Mutating a minibinder against a Rieske protein

The target was a Rieske (2Fe-2S) protein from Pseudomonadota.

Target sequence: MTVETTNGTWCVAVAMTDVAVDAPAACSVGQHEIAVYLVDGTYYATSNICTHASALLADGLMDGCEIECPLHNARFDIRTGEALSSPAEVDLETFMTRVVGTNVEVLIPS

Starting binder: GEEEDEEEVEELLGFAERAMRKLRRMRDPEEMIRFARVINRALLRLIARLAAAGTPHAMRLVRRLLRSMDEFNRLFVREYPEAARALQ

Folding the sequences together gives this model.
Amino acid sequence: MTVETTNGTWCVAVAMTDVAVDAPAACSVGQHEIAVYLVDGTYYATSNICTHASALLADGLMDGCEIECPLHNARFDIRTGEALSSPAEVDLETFMTRVVGTNVEVLIPS
Amino acid sequence: GEEEDEEEVEELLGFAERAMRKLRRMRDPEEMIRFARVINRALLRLIARLAAAGTPHAMRLVRRLLRSMDEFNRLFVREYPEAARALQ
Repeated sequence: MTVETTNGTWCVAVAMTDVAVDAPAACSVGQHEIAVYLVDGTYYATSNICTHASALLADGLMDGCEIECPLHNARFDIRTGEALSSPAEVDLETFMTRVVGTNVEVLIPS
Repeated sequence: GEEEDEEEVEELLGFAERAMRKLRRMRDPEEMIRFARVINRALLRLIARLAAAGTPHAMRLVRRLLRSMDEFNRLFVREYPEAARALQ
């Protein structure tokens, strides 16, 4: 595993209890707006900003590992950030996650 | 502008319909409450933005969204009365 060469800072994002199946949570870490999801027992994190800025992915409709933006019918793979539908042309930024105590932390690159 | 606001309202109402269909298929009351909160938050965010603009056009759209939210909440109360108190 070569990920240990990644420079960044682990930051508290949300409490584990803030995130549930079909109920993502939003947070701000520095200048990043982040959505945190629970998929099959694993926490994932992406940018919370849908490509059109007027909608947040934490307000969206989860279906398994997909998140649908409330506007524009844009859908993304939560685990990879991959855009799955037109007109969502740009993949979401993703962040590594870990559980520390009762919190989900995200890795913010430096 | 006014055309963009109307489009966003129509998209959000379509989103709310899809979300209501998923809610009807759920069985766990705690999951239903959390999911219902997500739906209401999405509606309330657009309502707040339009209400802040305050124009007659924006307020007509606010009233449309409030009616949709009320319909959603009446369905939830009818089918899941104990859970509905946590949502309100």

Every structure and every verdict on binding here came from prediction, not from measurement.

1. We begin with three binder mutations: E to Q at position 11, L to Y at 43 and L to F at 46. Relative to the starting design, this mutant probably bound far better. In helix 1, Q11 gave up the glutamate's hydrogen bonds to target H72 and rested on target L71. In helix 2, F46 reached L71, which the leucine had not, while Y43 made no lasting contact. Binder L12 also settled against L71. Better burial of that leucine may explain the gain, though no single mutation could claim it. This became the reference.

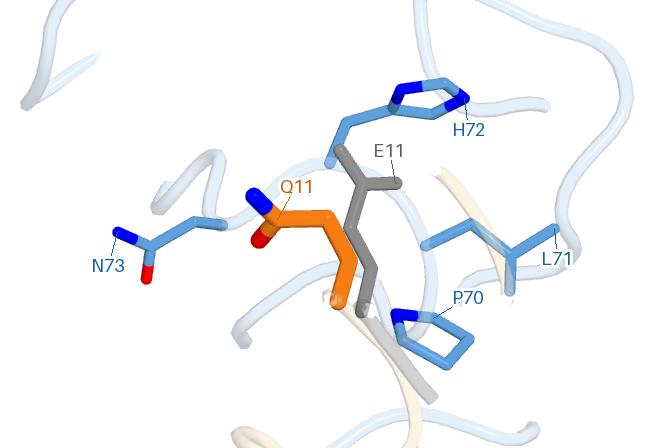
E to Q at binder position 11 beside target P70, L71, H72 and N73, with the old side chain gray, the new one orange and target residues blue. The close-ups each come from a single predicted structure, whose polar contacts are dashed; some don't hold up in repeat predictions, and the text doesn't count them.

2. Changing E to T at position 31 seemed to diminish affinity greatly. This helix 2 glutamate sat near target D22, so removing a like charge might have been expected to help. Yet the mutant could not be placed confidently on the target. The contacts did not explain why, and E31 stayed.

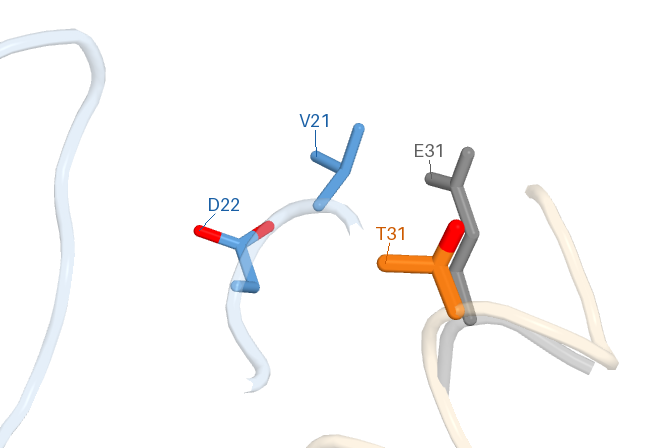
E to T at position 31, near target V21 and D22.

3. With L changed to F at position 12, predicted affinity was much higher. The leucine in helix 1 had touched target L71; the ring covered both P70 and L71, plausibly filling out a nonpolar patch. Nearby, binder Q11 left L71 to hydrogen-bond with the target's H72 backbone, and binder F15 reached target E68. Salt bridges to target D63 were lost, apparently at an affordable price. This mutant became the reference.

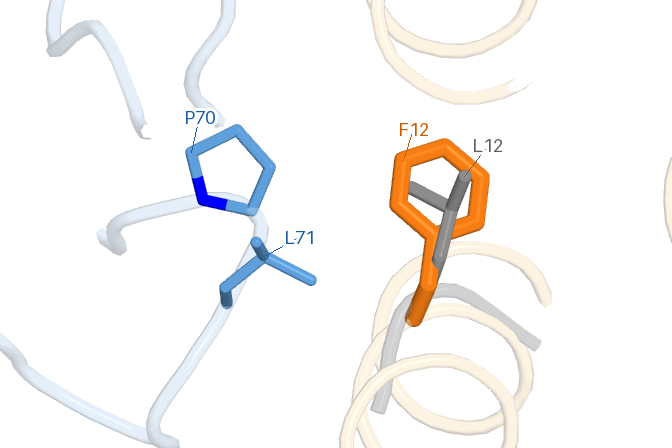
L to F at position 12, with target P70 and L71.

4. Next came R to N at position 18, A to K at 19, R to S at 34 and F to K at 35. The modelled hold on the target was far looser, and no reliable pose emerged. Binder R18 had formed a salt bridge with target E68, and binder R34 had rested on target A20. Binder F35 lay against target L61, which binder A19 grazed. Losing the bridge, or putting lysines beside a leucine, could each have hurt. We kept the reference.

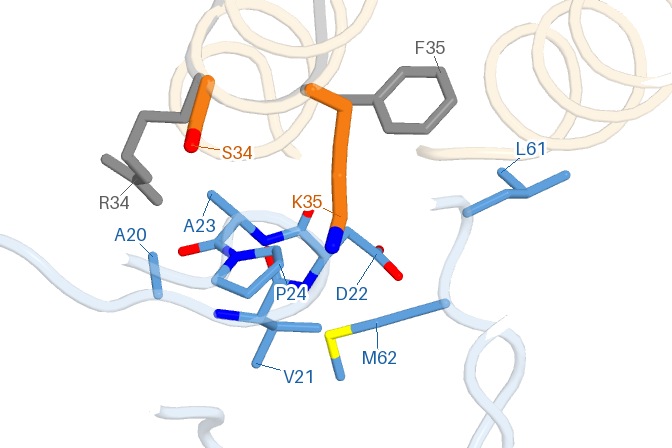
R to S at position 34 and F to K at 35, overlaid on the earlier pose near target A20, D22, A23 and L61.

5. Relative to the reference, a mutant with E to R at position 4, E to R at 79 and A to V at 84 probably bound about the same. R4, in helix 1, only brushed target H72, and the two helix 3 positions stayed off the target. That fitted their apparent tolerance, and the mutations were not retained.

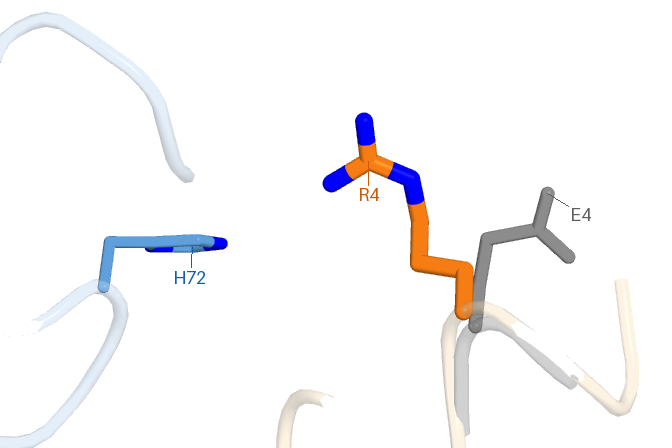
E to R at position 4, with target H72.

6. Together, E to Q at position 8, R to N at 18 and R to Y at 34 seemed to weaken affinity sharply. Binder E8 had lain against target L71 and H72, but the mutant had no dependable pose. As in mutant 4, position 18 lost the charge and reach suited to target E68, though position 34 again changed alongside it. The reference stood.

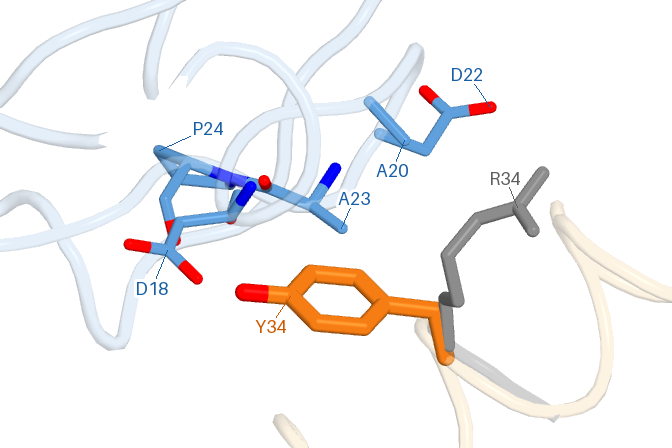
R to Y at position 34, overlaid on the earlier pose near target D18, A20, D22, A23 and P24.

7. Once A became Q at position 53, predicted affinity was essentially unchanged. Neither side chain at this helix 2 site made steady contact with the target, so the added polar group presumably had nothing to engage. We stayed with alanine.

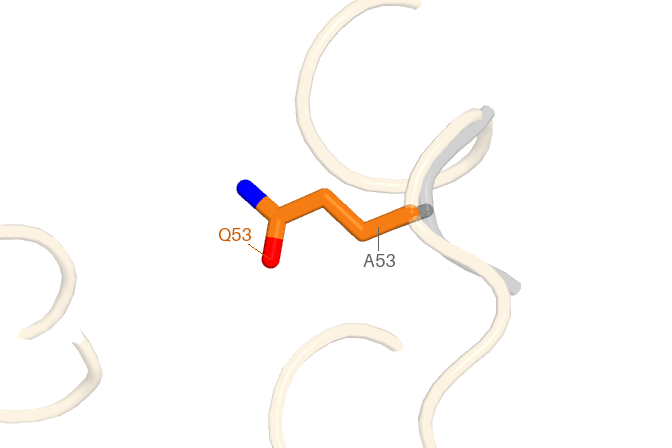
A to Q at position 53, with no target residue near enough to draw.

8. Now take Q to I at position 11, R to I at 18, M to F at 26 and R to E at 41. The computed grip was far looser, with no trustworthy pose. Isoleucine side chains could supply neither the hydrogen bond to target H72 nor the salt bridge to target E68. Binder R41 had bonded to the target's A58 backbone and paired with its D59, which a glutamate would likely repel. The loop residue M26 had only skimmed target D22. None of these was kept.

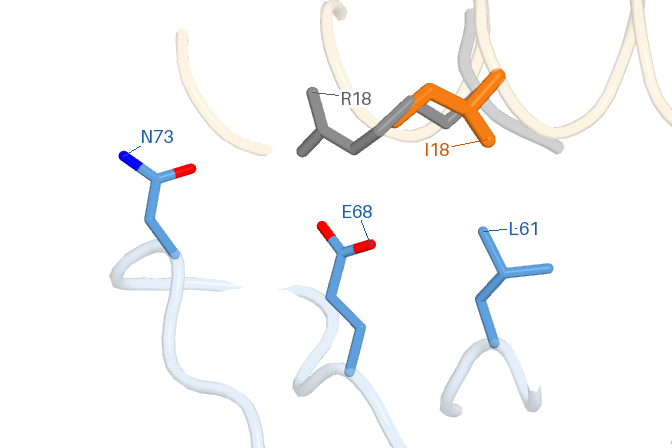
R to I at position 18, overlaid on the earlier pose near target L61, E68 and N73.

9. Against the reference, the combination of E to Y at position 8, F to L at 12, K to G at 22 and R to Q at 41 probably bound far worse. Its placement was uncertain. It undid the favorable ring at 12, put a bulky one at 8, and removed the charge facing target D59. Glycine also erased binder K22's salt bridge to target D22 and hydrogen bond to the target's M62 backbone, and may have softened helix 1. The reference remained.

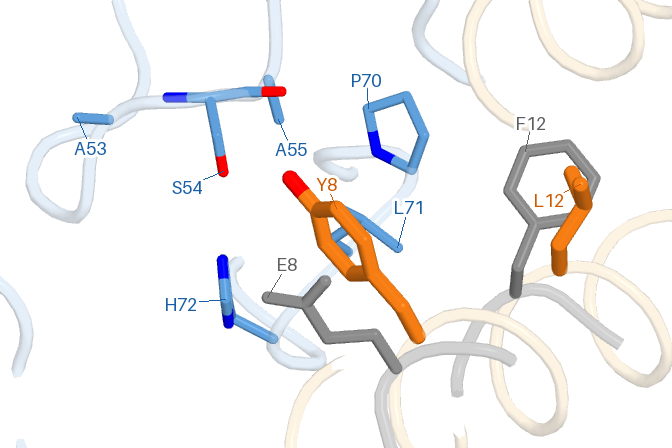
E to Y at position 8 and F to L at 12, overlaid on the earlier pose near target S54, P70, L71 and H72.

10. Changing Q to T at position 11, F to W at 12 and R to V at 18 seemed to cut affinity severely. No convincing pose was found. Threonine may have been too short to reach the target's H72 backbone, tryptophan may have crowded target P70 and L71, and valine could not pair with target E68. These possibilities could not be separated, and the mutant was dropped.

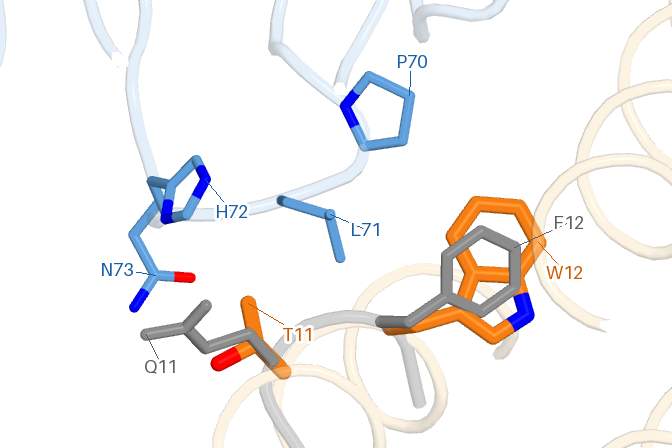
Q to T at position 11 and F to W at 12, overlaid on the earlier pose near target P70, L71, H72 and N73.

11. With E to D at position 8, R to E at 34 and R to G at 45, predicted affinity was lower. The shorter D8 only grazed target L71 and H72, while E34 still rested on target A20. G45, in helix 2, lost the arginine's packing on target L56 and its salt bridge to target D59. The thinner contacts at 8 and 45 offered a plausible explanation, and the reference held.

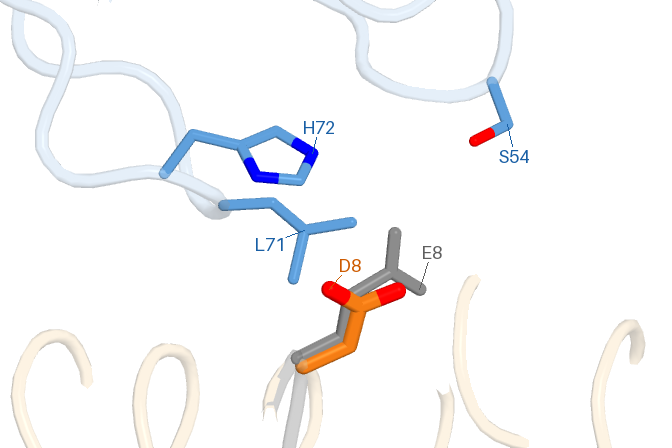
E to D at position 8, with target S54, L71 and H72.

12. The next change was G to S at position 1. The modelled hold was neither tighter nor looser. Neither residue at this end of the chain engaged the target, and glycine stayed.

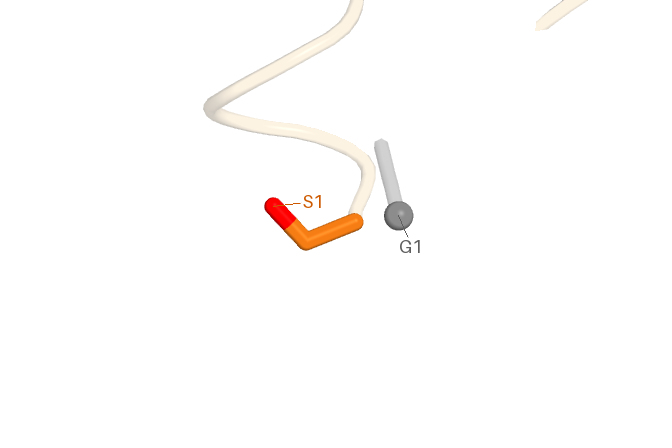
G to S at position 1, with no target residue close enough to show.

13. Compared with the reference, K to F at position 22 probably bound far worse. The helix 1 lysine had lain along target L61, paired with target D22 and hydrogen-bonded to the target's M62 backbone. With phenylalanine, no secure pose remained. A ring could offer packing but neither polar bond, so this lone mutation suggested that the charged tip mattered. K22 was retained.

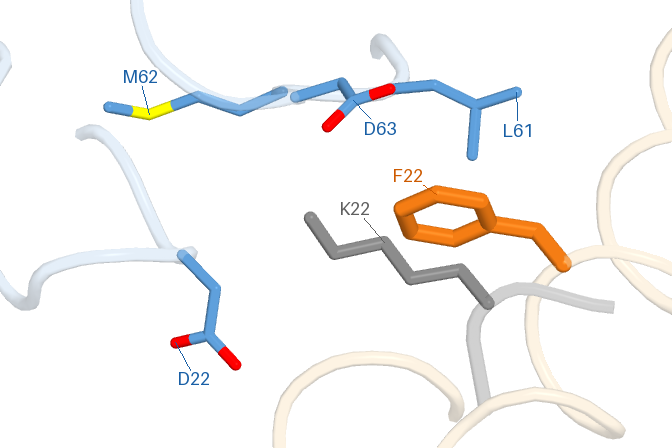
K to F at position 22, among target D22, L61, M62 and D63.

14. Four helix 2 mutations, V to W at position 38, R to K at 41, A to K at 42 and R to N at 49, seemed to diminish affinity greatly. The pose was unresolved. Binder V38 had fitted against target A23 and D59, and binder A42 against D59, so larger residues may have lacked room. K41 kept the charge but not arginine's spread of hydrogen-bond donors, while R49 had only brushed target S54 and L71. We kept the reference.

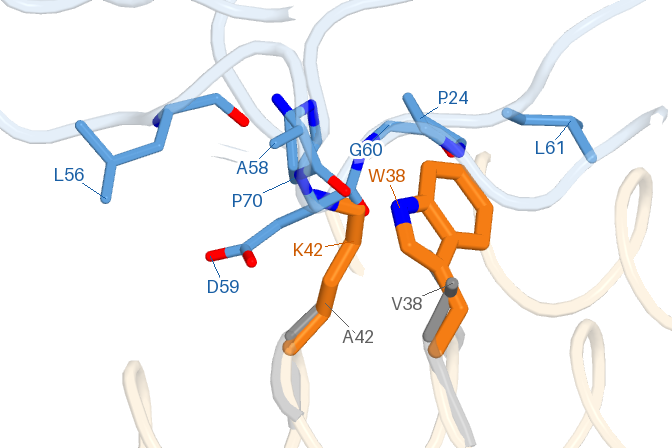
V to W at position 38 and A to K at 42, overlaid on the earlier pose near target P24, L56, D59 and L61.

15. After D to N at position 28, R to Q at 37, E to R at 79 and A to V at 84, predicted affinity was higher. None of these residues touched the target steadily, but binder R34 gained a hydrogen bond to the target's T17 backbone, suggesting an indirect effect. The mutations at 79 and 84 had appeared in the neutral mutant 5, which hinted at loop position 28 or helix 2 position 37 without isolating either. All four entered the new reference.

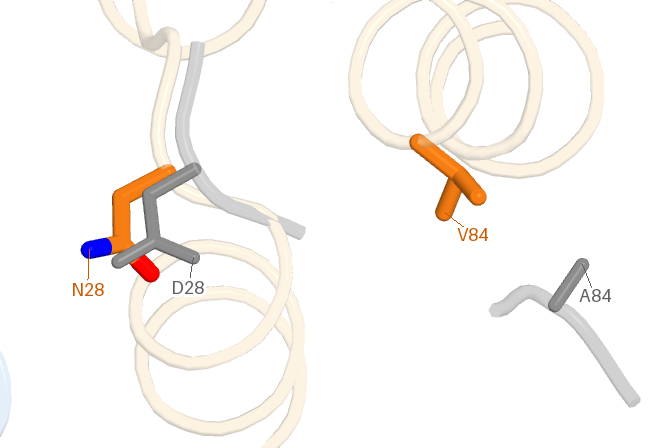
D to N at position 28 and A to V at 84, with no target residue within drawing range.

16. Then came R to L at position 34, and the computed hold was looser. The helix 2 arginine had hydrogen-bonded to the backbones of target T17 and D18 while resting on target A20. Leucine only grazed target A20 and A23. This edge of the site apparently favored a long hydrogen-bond donor, and R34 stayed.

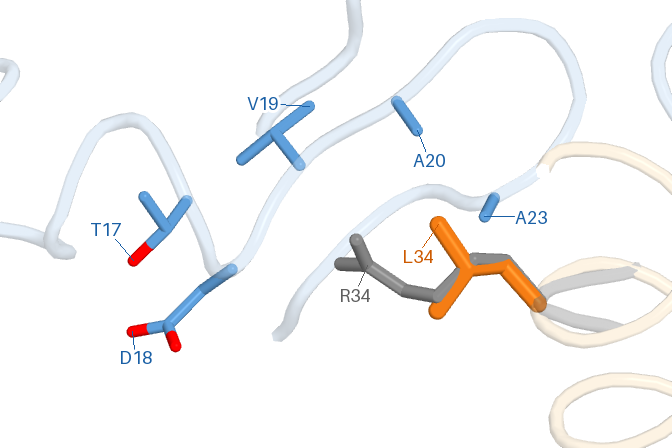
R to L at position 34, near target T17, D18, V19, A20 and A23.

17. Relative to the reference, F to R at position 15, R to H at 34, F to M at 35 and R to N at 41 probably bound far worse. The mutant could not be positioned with confidence. Binder F15 had nestled among target G60, L61, E68, C69 and P70, where burying a charge would likely be costly. The ring on target L61 at position 35 and two hydrogen-bonding arginines also went, so the cause remained open. The reference was unchanged.

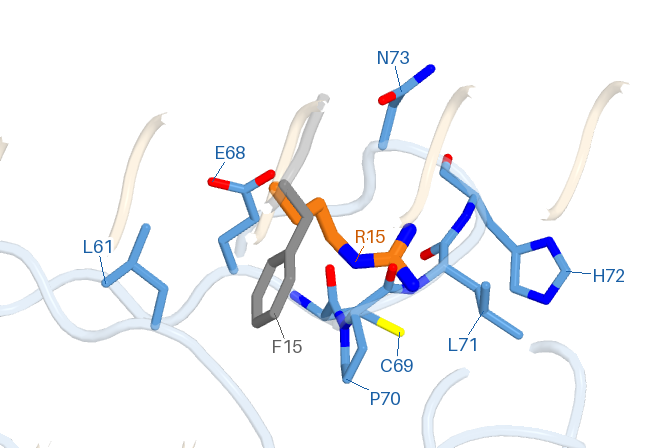
F to R at position 15, overlaid on the earlier pose near target L61, E68, C69 and P70.

18. The set of E to R at position 7, Q to E at 11, I to R at 33 and Y to L at 43 seemed to reduce affinity greatly. E11 kept the hydrogen bond to the target's H72 backbone and added one to its side chain, while positions 7, 33 and 43 stayed off the target. Elsewhere, binder E8 lost its packing on target L71, and binder E31 left target V21. The contacts did not clearly account for so large a drop; R33 or L43 may have disturbed the binder's own packing. The mutant was set aside.

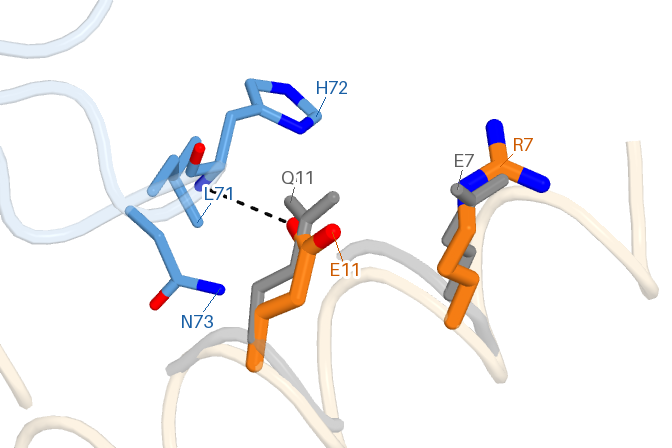
Q to E at position 11 and E to R at 7, with target L71, H72 and N73.

19. With F to L at position 12, F to Y at 15, R to Q at 34 and R to E at 45, predicted affinity was much lower, and no firm pose emerged. Leucine again gave up the ring on target P70 and L71, and Y15 brought a hydroxyl to a closely packed site. Q34 shortened the reach toward target T17 and D18, while E45 replaced a salt bridge to target D59 with a like charge. Any of these could have contributed, and none was adopted.

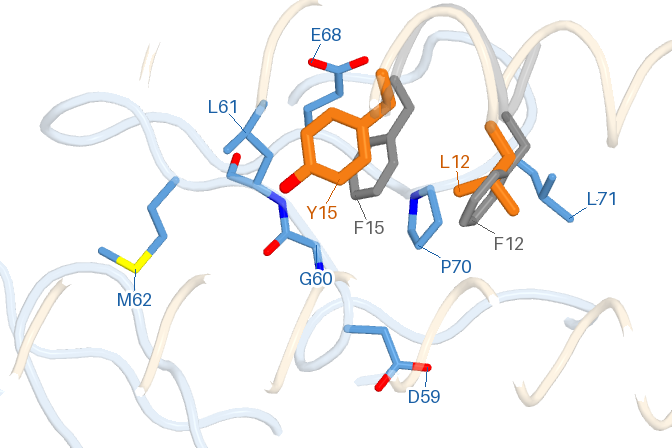
F to Y at position 15 and F to L at 12, overlaid on the earlier pose near target G60, L61, E68, P70 and L71.

The best design was mutant 15, predicted to bind far better than the start, with a confidently modelled interface. It carried Q11, F12, N28, Q37, Y43, F46, R79 and V84.

Final binder: GEEEDEEEVEQFLGFAERAMRKLRRMRNPEEMIRFAQVINRAYLRFIARLAAAGTPHAMRLVRRLLRSMDEFNRLFVRRYPEAVRALQ

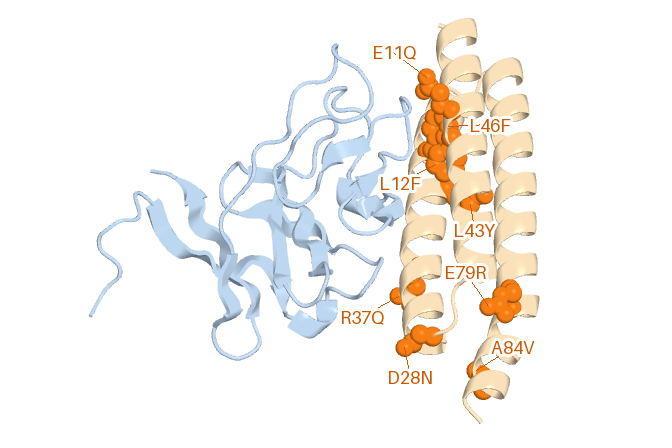
The final complex, with the target pale blue, the binder pale orange and side chains that differ from the start as orange spheres.

So what did this target want? The predictions favored phenylalanines over its nonpolar surface: binder F12 on target P70 and L71, F46 on L71, F15 between L61 and P70, and F35 on L61. Of these, only F12 was tested alone.

Around that patch, they favored long, positive side chains: binder R18 for target E68, K22 for target D22 and the M62 backbone, R41 and R45 for target D59, and R34 for the target's T17 and D18 backbones. Single mutations supported K22 and R34; the others rested on grouped changes. Binder E8 and Q11 lined target H72, and small residues at binder positions 38 and 42 fitted against target D59.

The predictions argued against removing or reversing those positive charges, replacing the rings with charged residues, or adding bulk at 38 and 42. They also favored keeping binder E31 despite its acidic neighbor on the target, a reminder that an apparent repulsion need not be worth removing.